Nanobody design against an AlpA family phage regulatory protein

The surface this nanobody covers is a patch of helices and loops, with both nonpolar and charged side chains, on an AlpA family phage regulatory protein from Gammaproteobacteria.

Target sequence: MLNTTPTPTEILKQYAESERFCREAERKRITTLSRSQAWQLEKQGRFPKRRKIGNTNVWLLSDLLYWIAQQEEV

Starting nanobody: QVQLQESGGGLVQPGGSLRLSCAASGSISRIFNMGWYRQAPGKQRELVAAIYINGKTRYADSVKGRFTISRDNAKNTVYLQMNSLKPEDTAVYYCTAFILRSDENYWGQGTQVTVSS

Predicted structure:
């Protein structure tokens, strides 16, 4: 790490992205997790909490990118 | 804007190995992740393995330890090494690619893998 947690700005810059909300379909494409897999991980505190805009579930792009960065390499 | 071409499928006996390849062309510099999905007759399509632009990988529980995904950036090709194959691995395997902000994944046409004694 050791234990260097990137800020949202730092992780977005790594991917040349700006902050935005991602809906379910894009969340799935970014993380390759099914809806149920994401839900189970969220309940375990191992996936970013979803947010609501109206009736739509969304996730911050920086949260999704951070989650990817925490996955171990094979 | 991305074209995907799979190869390497076939018939193999249980315990055997196969290596699938997926060559990407077109707007490849924008690919965020690539991966393999599979669909067996009568079953839903499921993730097998994915590799992200930063090199991190993800595997379905059913293939961990037996399958390895890798990427050759010089050839814009993703590989799936499948070892210790079981009859349950029989399926059509599809290569996929995703570009951020796109409305859907790009998909190859699929390659058949059959594991039978």
């Amino acid at each position: 790490m050791l234990n260097t947690t990137p800020t949202p700005t730092e992780i977005l810059k790594q991917y040349a992205e700006s902050e935005r909300f991602c809906r379910e379909a894009e969340r799935k494409r970014i993380t390759t997790l099914s809806r149920s897999q994401a839900w189970q991980l969220e309940k375990q505190g191992r996936f970013p909490k979803r947010r609501k805009i109206g009736n739509t579930n969304v996730w911050l792009l920086s949260d999704l990118l951070y989650w990817i960065a925490q996955q171990e390499e094979v | 804007q991305v074209q995907l071409q799979e190869s390497g499928g076939g018939l193999v006996q249980p315990g055997g190995s196969l290596r699938l390849s997926c060559a990407a062309s077109g707007s490849i510099s924008r690919i965020f992740n690539m991966g393999w999905y599979r669909q067996a007759p009568g079953k839903q399509r499921e993730l097998v393995a994915a590799i992200y632009i930063n090199g991190k990988t993800r595997y379905a529980d059913s293939v961990k330890g037996r399958f390895t995904i890798s990427r050759d950036n010089a050839k814009n090709t993703v590989y799936l090494q499948m070892n210790s194959l079981k009859p349950e691995d029989t399926a059509v395997y599809y290569c996929t690619a995703f570009i951020l902000r796109s409305d859907e994944n790009y998909w190859g046409q699929g390659t058949q893998v059959t594991v039978s004694s």

All structures and outcomes here are model predictions, not experimental results. Numbering runs sequentially along each chain, without an antibody scheme, and residues belong to the binder unless marked as the target's. Each candidate is made from, and compared with, the parent sequence, the best design so far.

1. Problem: What does R101->E in CDR3 do to binding? Solution: Nothing notable; predicted binding holds steady. Arginine makes a salt bridge with target E17, lies near target R20, and hydrogen-bonds through its backbone to target E26. Glutamate trades these for an unfavorable approach to target E17. Relief of the repulsion with target R20 may offset the cost. The parent sequence stays.

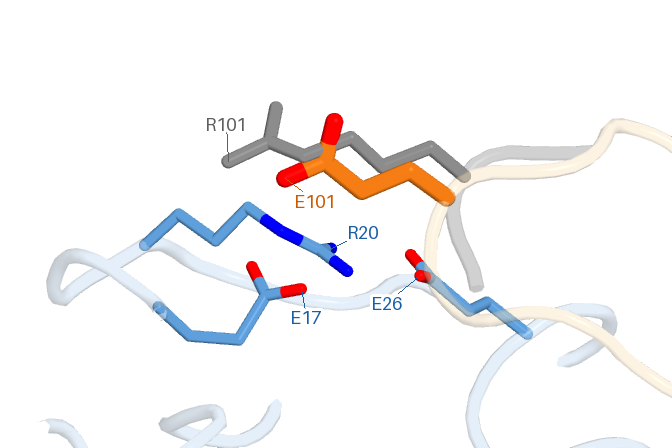
R101->E with target E17, R20 and E26; close-ups show the old side chain gray, the new one orange and target residues blue. The close-ups each come from a single predicted structure, whose polar contacts are dashed; the text counts only contacts that most of the models share.

2. Problem: After G55->N in CDR2, does binding go down? Solution: No, it is predicted to go up. Glycine has no steady contact, whereas N55 forms a backbone-to-backbone hydrogen bond with target V74, which may secure the target's tail. Elsewhere, D103 swaps its backbone hydrogen bond to target R29 for a salt bridge and settles against the like-charged target E26, while R101 loses its charge interactions with target E17 and R20. N55 is carried forward.

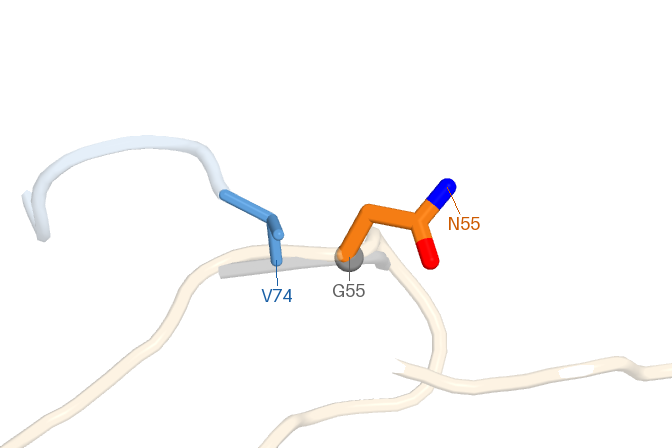
G55->N with target V74.

3. Problem: Do Y52->R in CDR2 and F98->P in CDR3 together bring a gain of affinity? Solution: No, predicted affinity falls sharply. Y52 hydrogen-bonds to target T31 and T32 and rests against target T31 and I68, while F98 covers target R29 and I30. The candidate cannot be placed reliably on the target. Losing the aromatic packing is a plausible cause, but neither replacement can be singled out. Both are dropped.

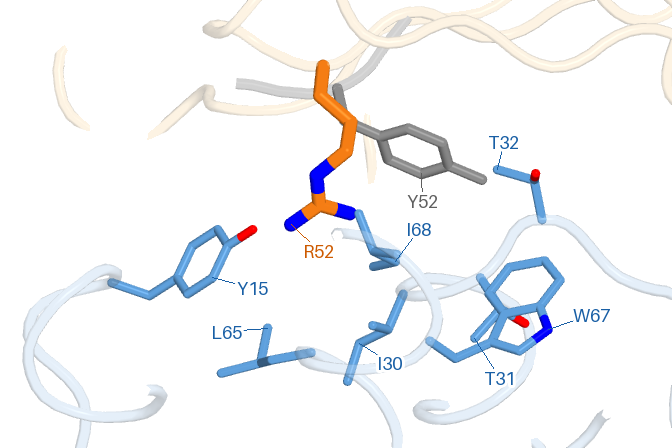
Y52->R, laid onto the parent's pose, with target Y15, I30, T31, T32 and I68.

4. Problem: What does F98->Y do to binding? Solution: It strengthens predicted binding. Tyrosine lies against target R29 and I30 just as phenylalanine does, so the contacts leave the gain unexplained. Perhaps the hydroxyl suits the polar surroundings while the ring preserves the packing. Y98 joins the parent sequence.

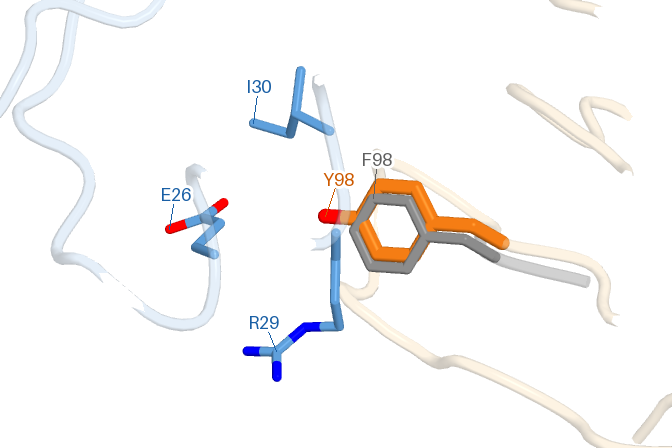
F98->Y with target E26, R29 and I30.

5. Problem: After I53->R in CDR2, does binding go down? Solution: Yes, it goes down in the model. Isoleucine sits against target Y15, which arginine only grazes. A compact nonpolar group probably fits that ring better than a long charged one. I53 stays.

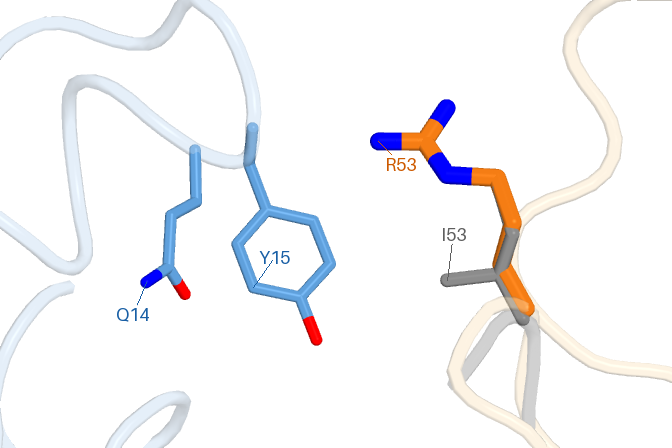
I53->R with target Q14 and Y15.

6. Problem: Are L100->I and R101->F in CDR3 a gain-of-affinity pair? Solution: No, they greatly reduce predicted affinity. In the parent sequence, L100 presses against target E17 and I30, and R101 just brushes target E17. The candidate has no dependable pose. Altered branching at 100, the ring at 101, or both could be responsible. Neither is kept.

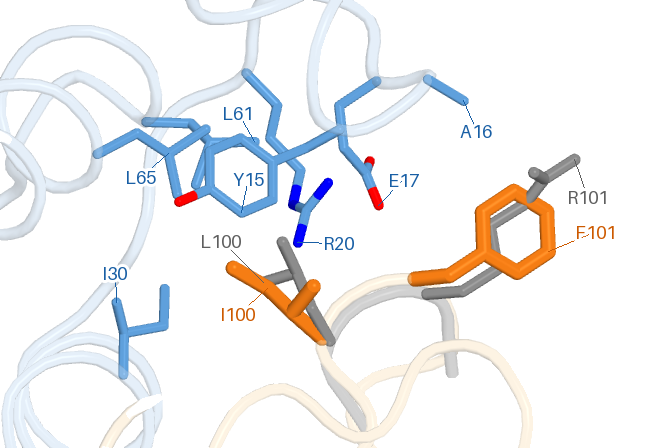
L100->I and R101->F with target Y15, E17, R20 and I30.

7. Problem: What does K56->Q in CDR2 do to binding? Solution: It weakens predicted binding. Lysine hydrogen-bonds to the backbone of target A69 and Q71 and lies along target Q71 and E73. Glutamine bonds to the backbone of target I68 and Q71 but leaves target E73, and T57 loses its backbone pairing with target E72. Lysine's reach and charge likely suit this acidic tail. K56 stays.

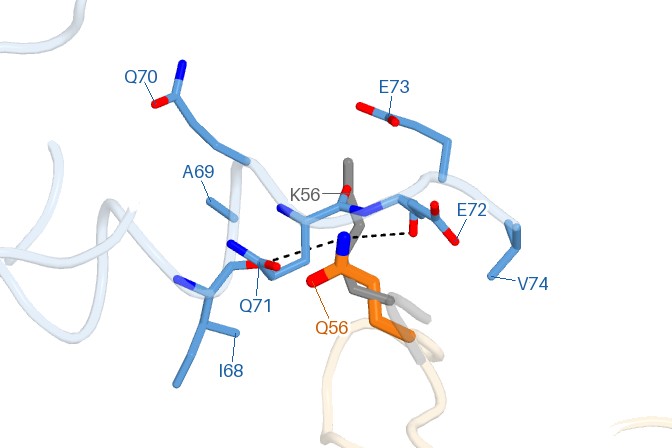
K56->Q with target I68 through V74.

8. Problem: After F32->L in CDR1, does binding go down? Solution: Yes, predicted binding drops steeply. Both side chains touch target Y15, I30, L65 and I68, but leucine may fill this hydrophobic site less completely. Elsewhere, L47, T57 and R58 lose contacts with target T32, E72 and W67, respectively, and new contacts from Y52, N54 and R101 apparently cannot compensate. F32 stays.

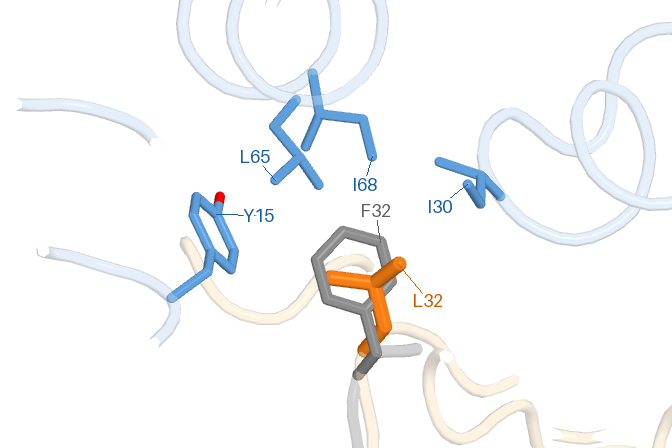
F32->L with target Y15, I30, L65 and I68.

9. Problem: Is R30->F in CDR1 a gain-of-affinity replacement? Solution: No, computed affinity is much lower. Arginine hydrogen-bonds to the backbone of target Y15, whereas phenylalanine finds no lasting contact, although Y52 gains packing against target T31. The lost bond need not be the cause; a bulky nonpolar ring may itself be poorly tolerated here. R30 stays.

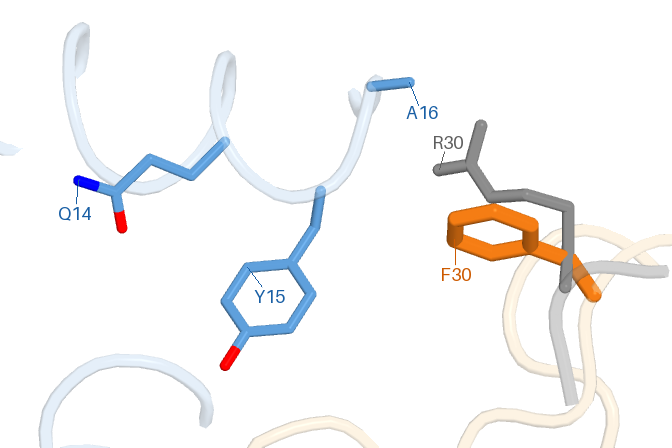
R30->F with target Q14, Y15 and A16.

10. Problem: What does L100->E do to binding? Solution: It greatly weakens predicted binding. Leucine fits against target E17 and I30, while the glutamate candidate yields no trustworthy pose. A negative charge would probably be repelled by the first neighbor and poorly accommodated by the nonpolar second. L100 stays.

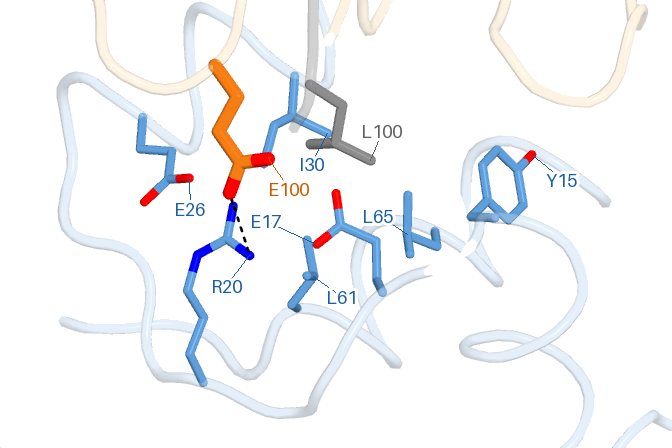
L100->E with target E17, R20, E26 and I30.

11. Problem: After Y98->K, does binding go down? Solution: Yes, modelled binding falls a long way. Tyrosine covers target R29 and I30, but with lysine the binder's placement becomes uncertain. Lysine lacks the flat ring and would bring positive charge near target R29, either of which could hurt. Y98 stays.

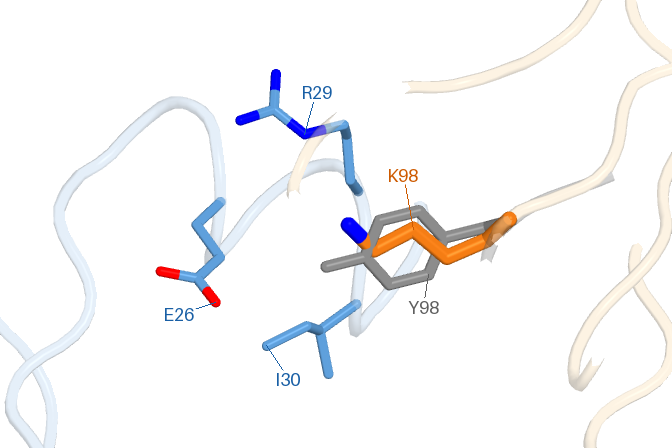
Y98->K, laid onto the parent's pose, with target E26, R29 and I30.

12. Problem: Is Y98->H a gain-of-affinity replacement? Solution: No, it sharply reduces predicted affinity. No reliable pose emerges, so the new contacts are unknown. Histidine's smaller, more polar ring may be unable to reproduce tyrosine's packing against target R29 and I30. The parent sequence is unchanged.

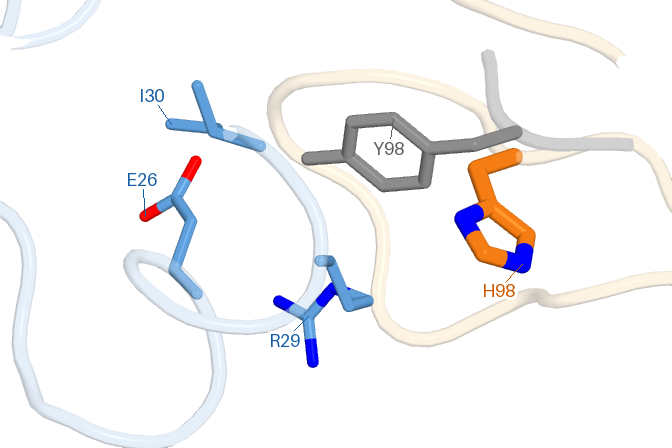
Y98->H with target E26, R29 and I30.

13. Problem: What does N33->L in CDR1 do to binding? Solution: It strengthens predicted binding. Asparagine hydrogen-bonds to the backbone of target R29, while leucine only skims target R29, I30 and T32. The benefit may be indirect: Y52 and R101 gain hydrogen bonds to the backbone of target I30 and A16, respectively, although A50 and Y52 lose contacts with target T32. The replacement is carried forward.

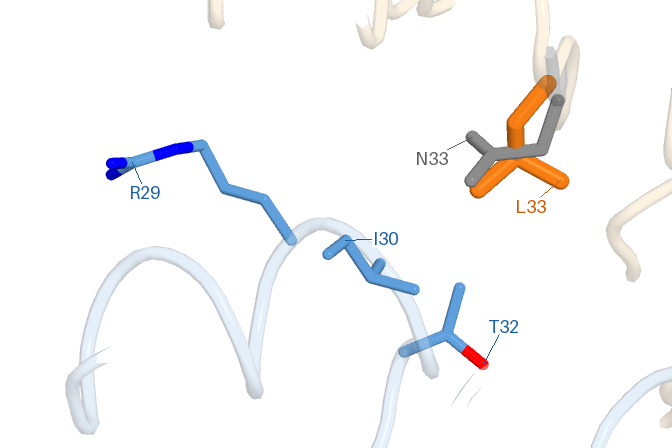
N33->L with target R29, I30 and T32.

14. Problem: After I53->V, does binding go down? Solution: No, predicted binding stays about level. Valine rests on target Y15 as isoleucine does, suggesting that the smaller branched side chain supplies enough nonpolar surface. The parent sequence keeps I53.

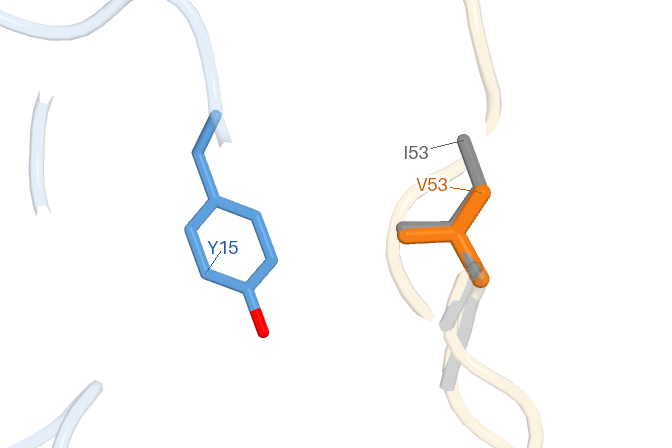
I53->V with target Y15.

15. Problem: Is R58->Y in CDR2 a gain-of-affinity replacement? Solution: No, predicted affinity is far lower. Arginine hydrogen-bonds to the backbone of target T31 and T32 and the side chain of target T32, and lies against target L33 and W67. Tyrosine hardly reaches target T32 and Q37. T57 also loses a hydrogen bond to target E72, and N105 leaves target R29. A rigid ring probably cannot match arginine's flexible reach and hydrogen-bond donors. R58 stays.

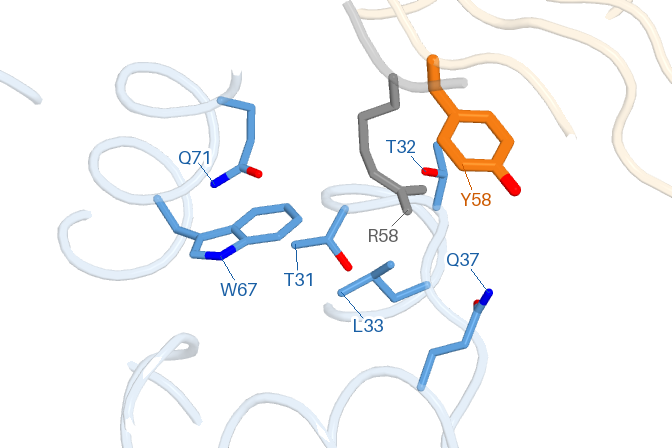
R58->Y with target T31, T32, L33, Q37 and W67.

16. Problem: What does R30->S do to binding? Solution: Nothing notable; computed binding holds steady. Like phenylalanine, serine gives up the hydrogen bond to the backbone of target Y15 and makes no stable contact. That bond therefore seems dispensable, which points to the ring as the trouble in candidate 9. The parent sequence keeps R30.

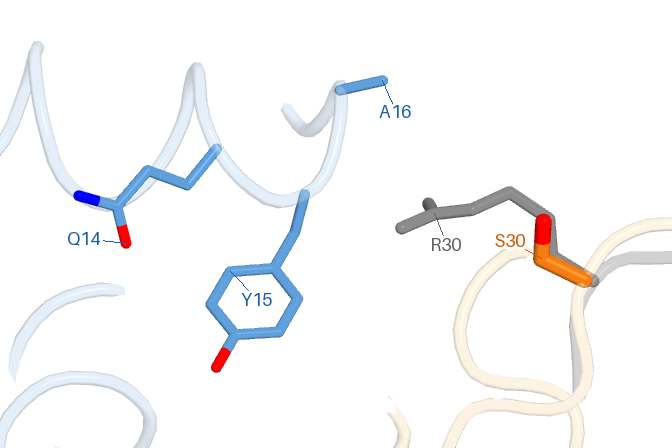
R30->S with target Q14, Y15 and A16.

17. Problem: After Y98->W, does binding go down? Solution: Yes, a large drop is predicted. Tryptophan keeps the packing against target R29 and I30 and extends to target E26. D103 leaves target E26 and gains a backbone hydrogen bond to target R29, while R101 loses its bond to target A16 and nears the like-charged target R20. The larger ring may crowd CDR3 out of its preferred arrangement. Y98 stays.

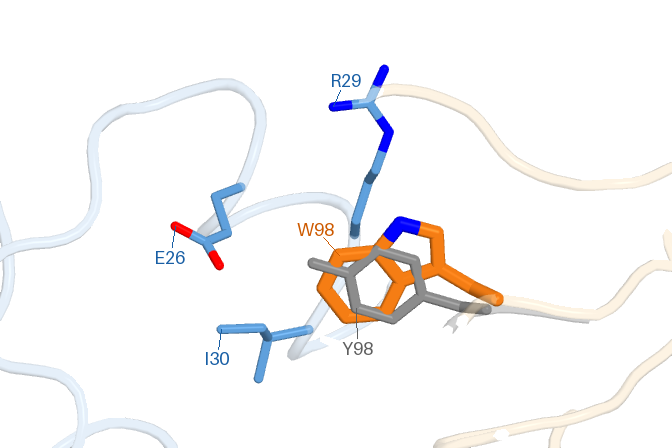
Y98->W with target E26, R29 and I30.

18. Problem: Do I53->V and the CDR3 replacement N105->Q together bring a gain of affinity? Solution: Yes, predicted affinity improves. Position 53 still touches target Y15 and position 105 still touches target R29, so the contacts show no clear cause. Since I53->V alone is neutral, the longer glutamine probably supplies the gain, possibly in concert with valine. Both are carried forward.

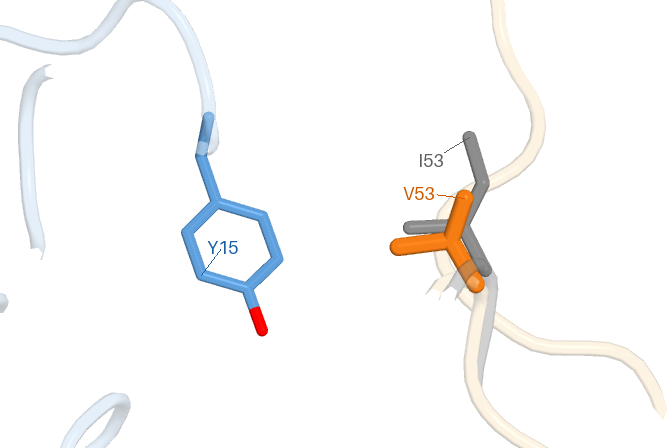
I53->V with target Y15.

19. Problem: What does R101->Y do to binding? Solution: It weakens predicted binding. Arginine now hydrogen-bonds to the backbone of target A16 and forms a salt bridge with target E17, whereas tyrosine merely grazes target E17 and R20. L100 gains a backbone hydrogen bond to target R20, and D103 loses packing against target E26. Arginine's contacts may matter more here than in the starting design, which tolerates glutamate. R101 stays.

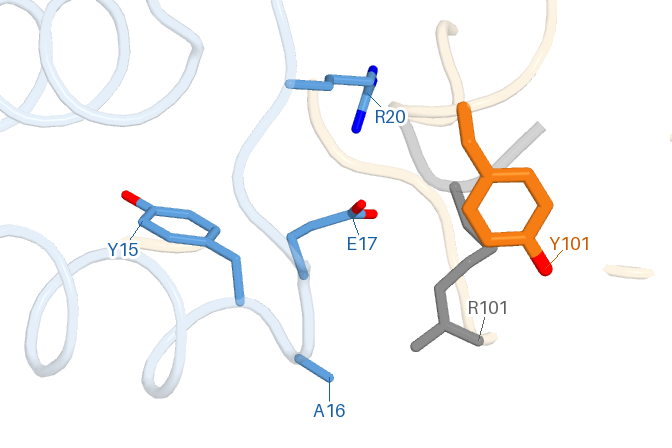
R101->Y with target Y15, A16, E17 and R20.

The best design overall is candidate 18, carrying N33->L, I53->V, G55->N, F98->Y and N105->Q. It is predicted to bind far better than the starting nanobody, with a confidently modelled interface.

Final sequence: QVQLQESGGGLVQPGGSLRLSCAASGSISRIFLMGWYRQAPGKQRELVAAIYVNNKTRYADSVKGRFTISRDNAKNTVYLQMNSLKPEDTAVYYCTAYILRSDEQYWGQGTQVTVSS

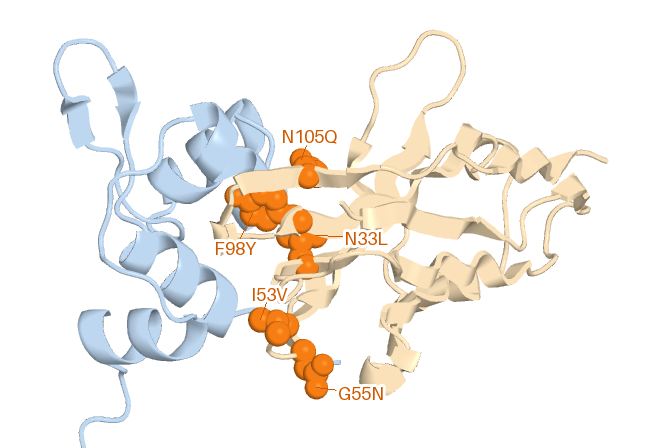
The whole final complex, with the target pale blue, the binder pale orange and side chains that differ from the start as orange spheres.

Against this target, the predictions favor closely fitted hydrophobic packing. That means phenylalanine at 32 against target Y15, I30, L65 and I68, tyrosine at 98 over target R29 and I30, leucine at 100 beside target I30, and valine or isoleucine at 53 on target Y15. Leucine is also preferred to asparagine at 33.

Around this core, they favor polar contacts, many to the target's backbone. Y52 and R58 hold the stretch from target I30 to T32, while N55, K56 and T57 hold the target's tail. R101 pairs with target E17, and D103 and Q105 meet target R29.

The predictions disfavor leucine at 32, lysine, histidine or tryptophan at 98, arginine at 53, glutamine at 56, glutamate at 100, and the aromatic rings tried at 30, 58 and 101. At 32 and 98 especially, side-chain size and shape seem to matter even when the same target residues remain in contact.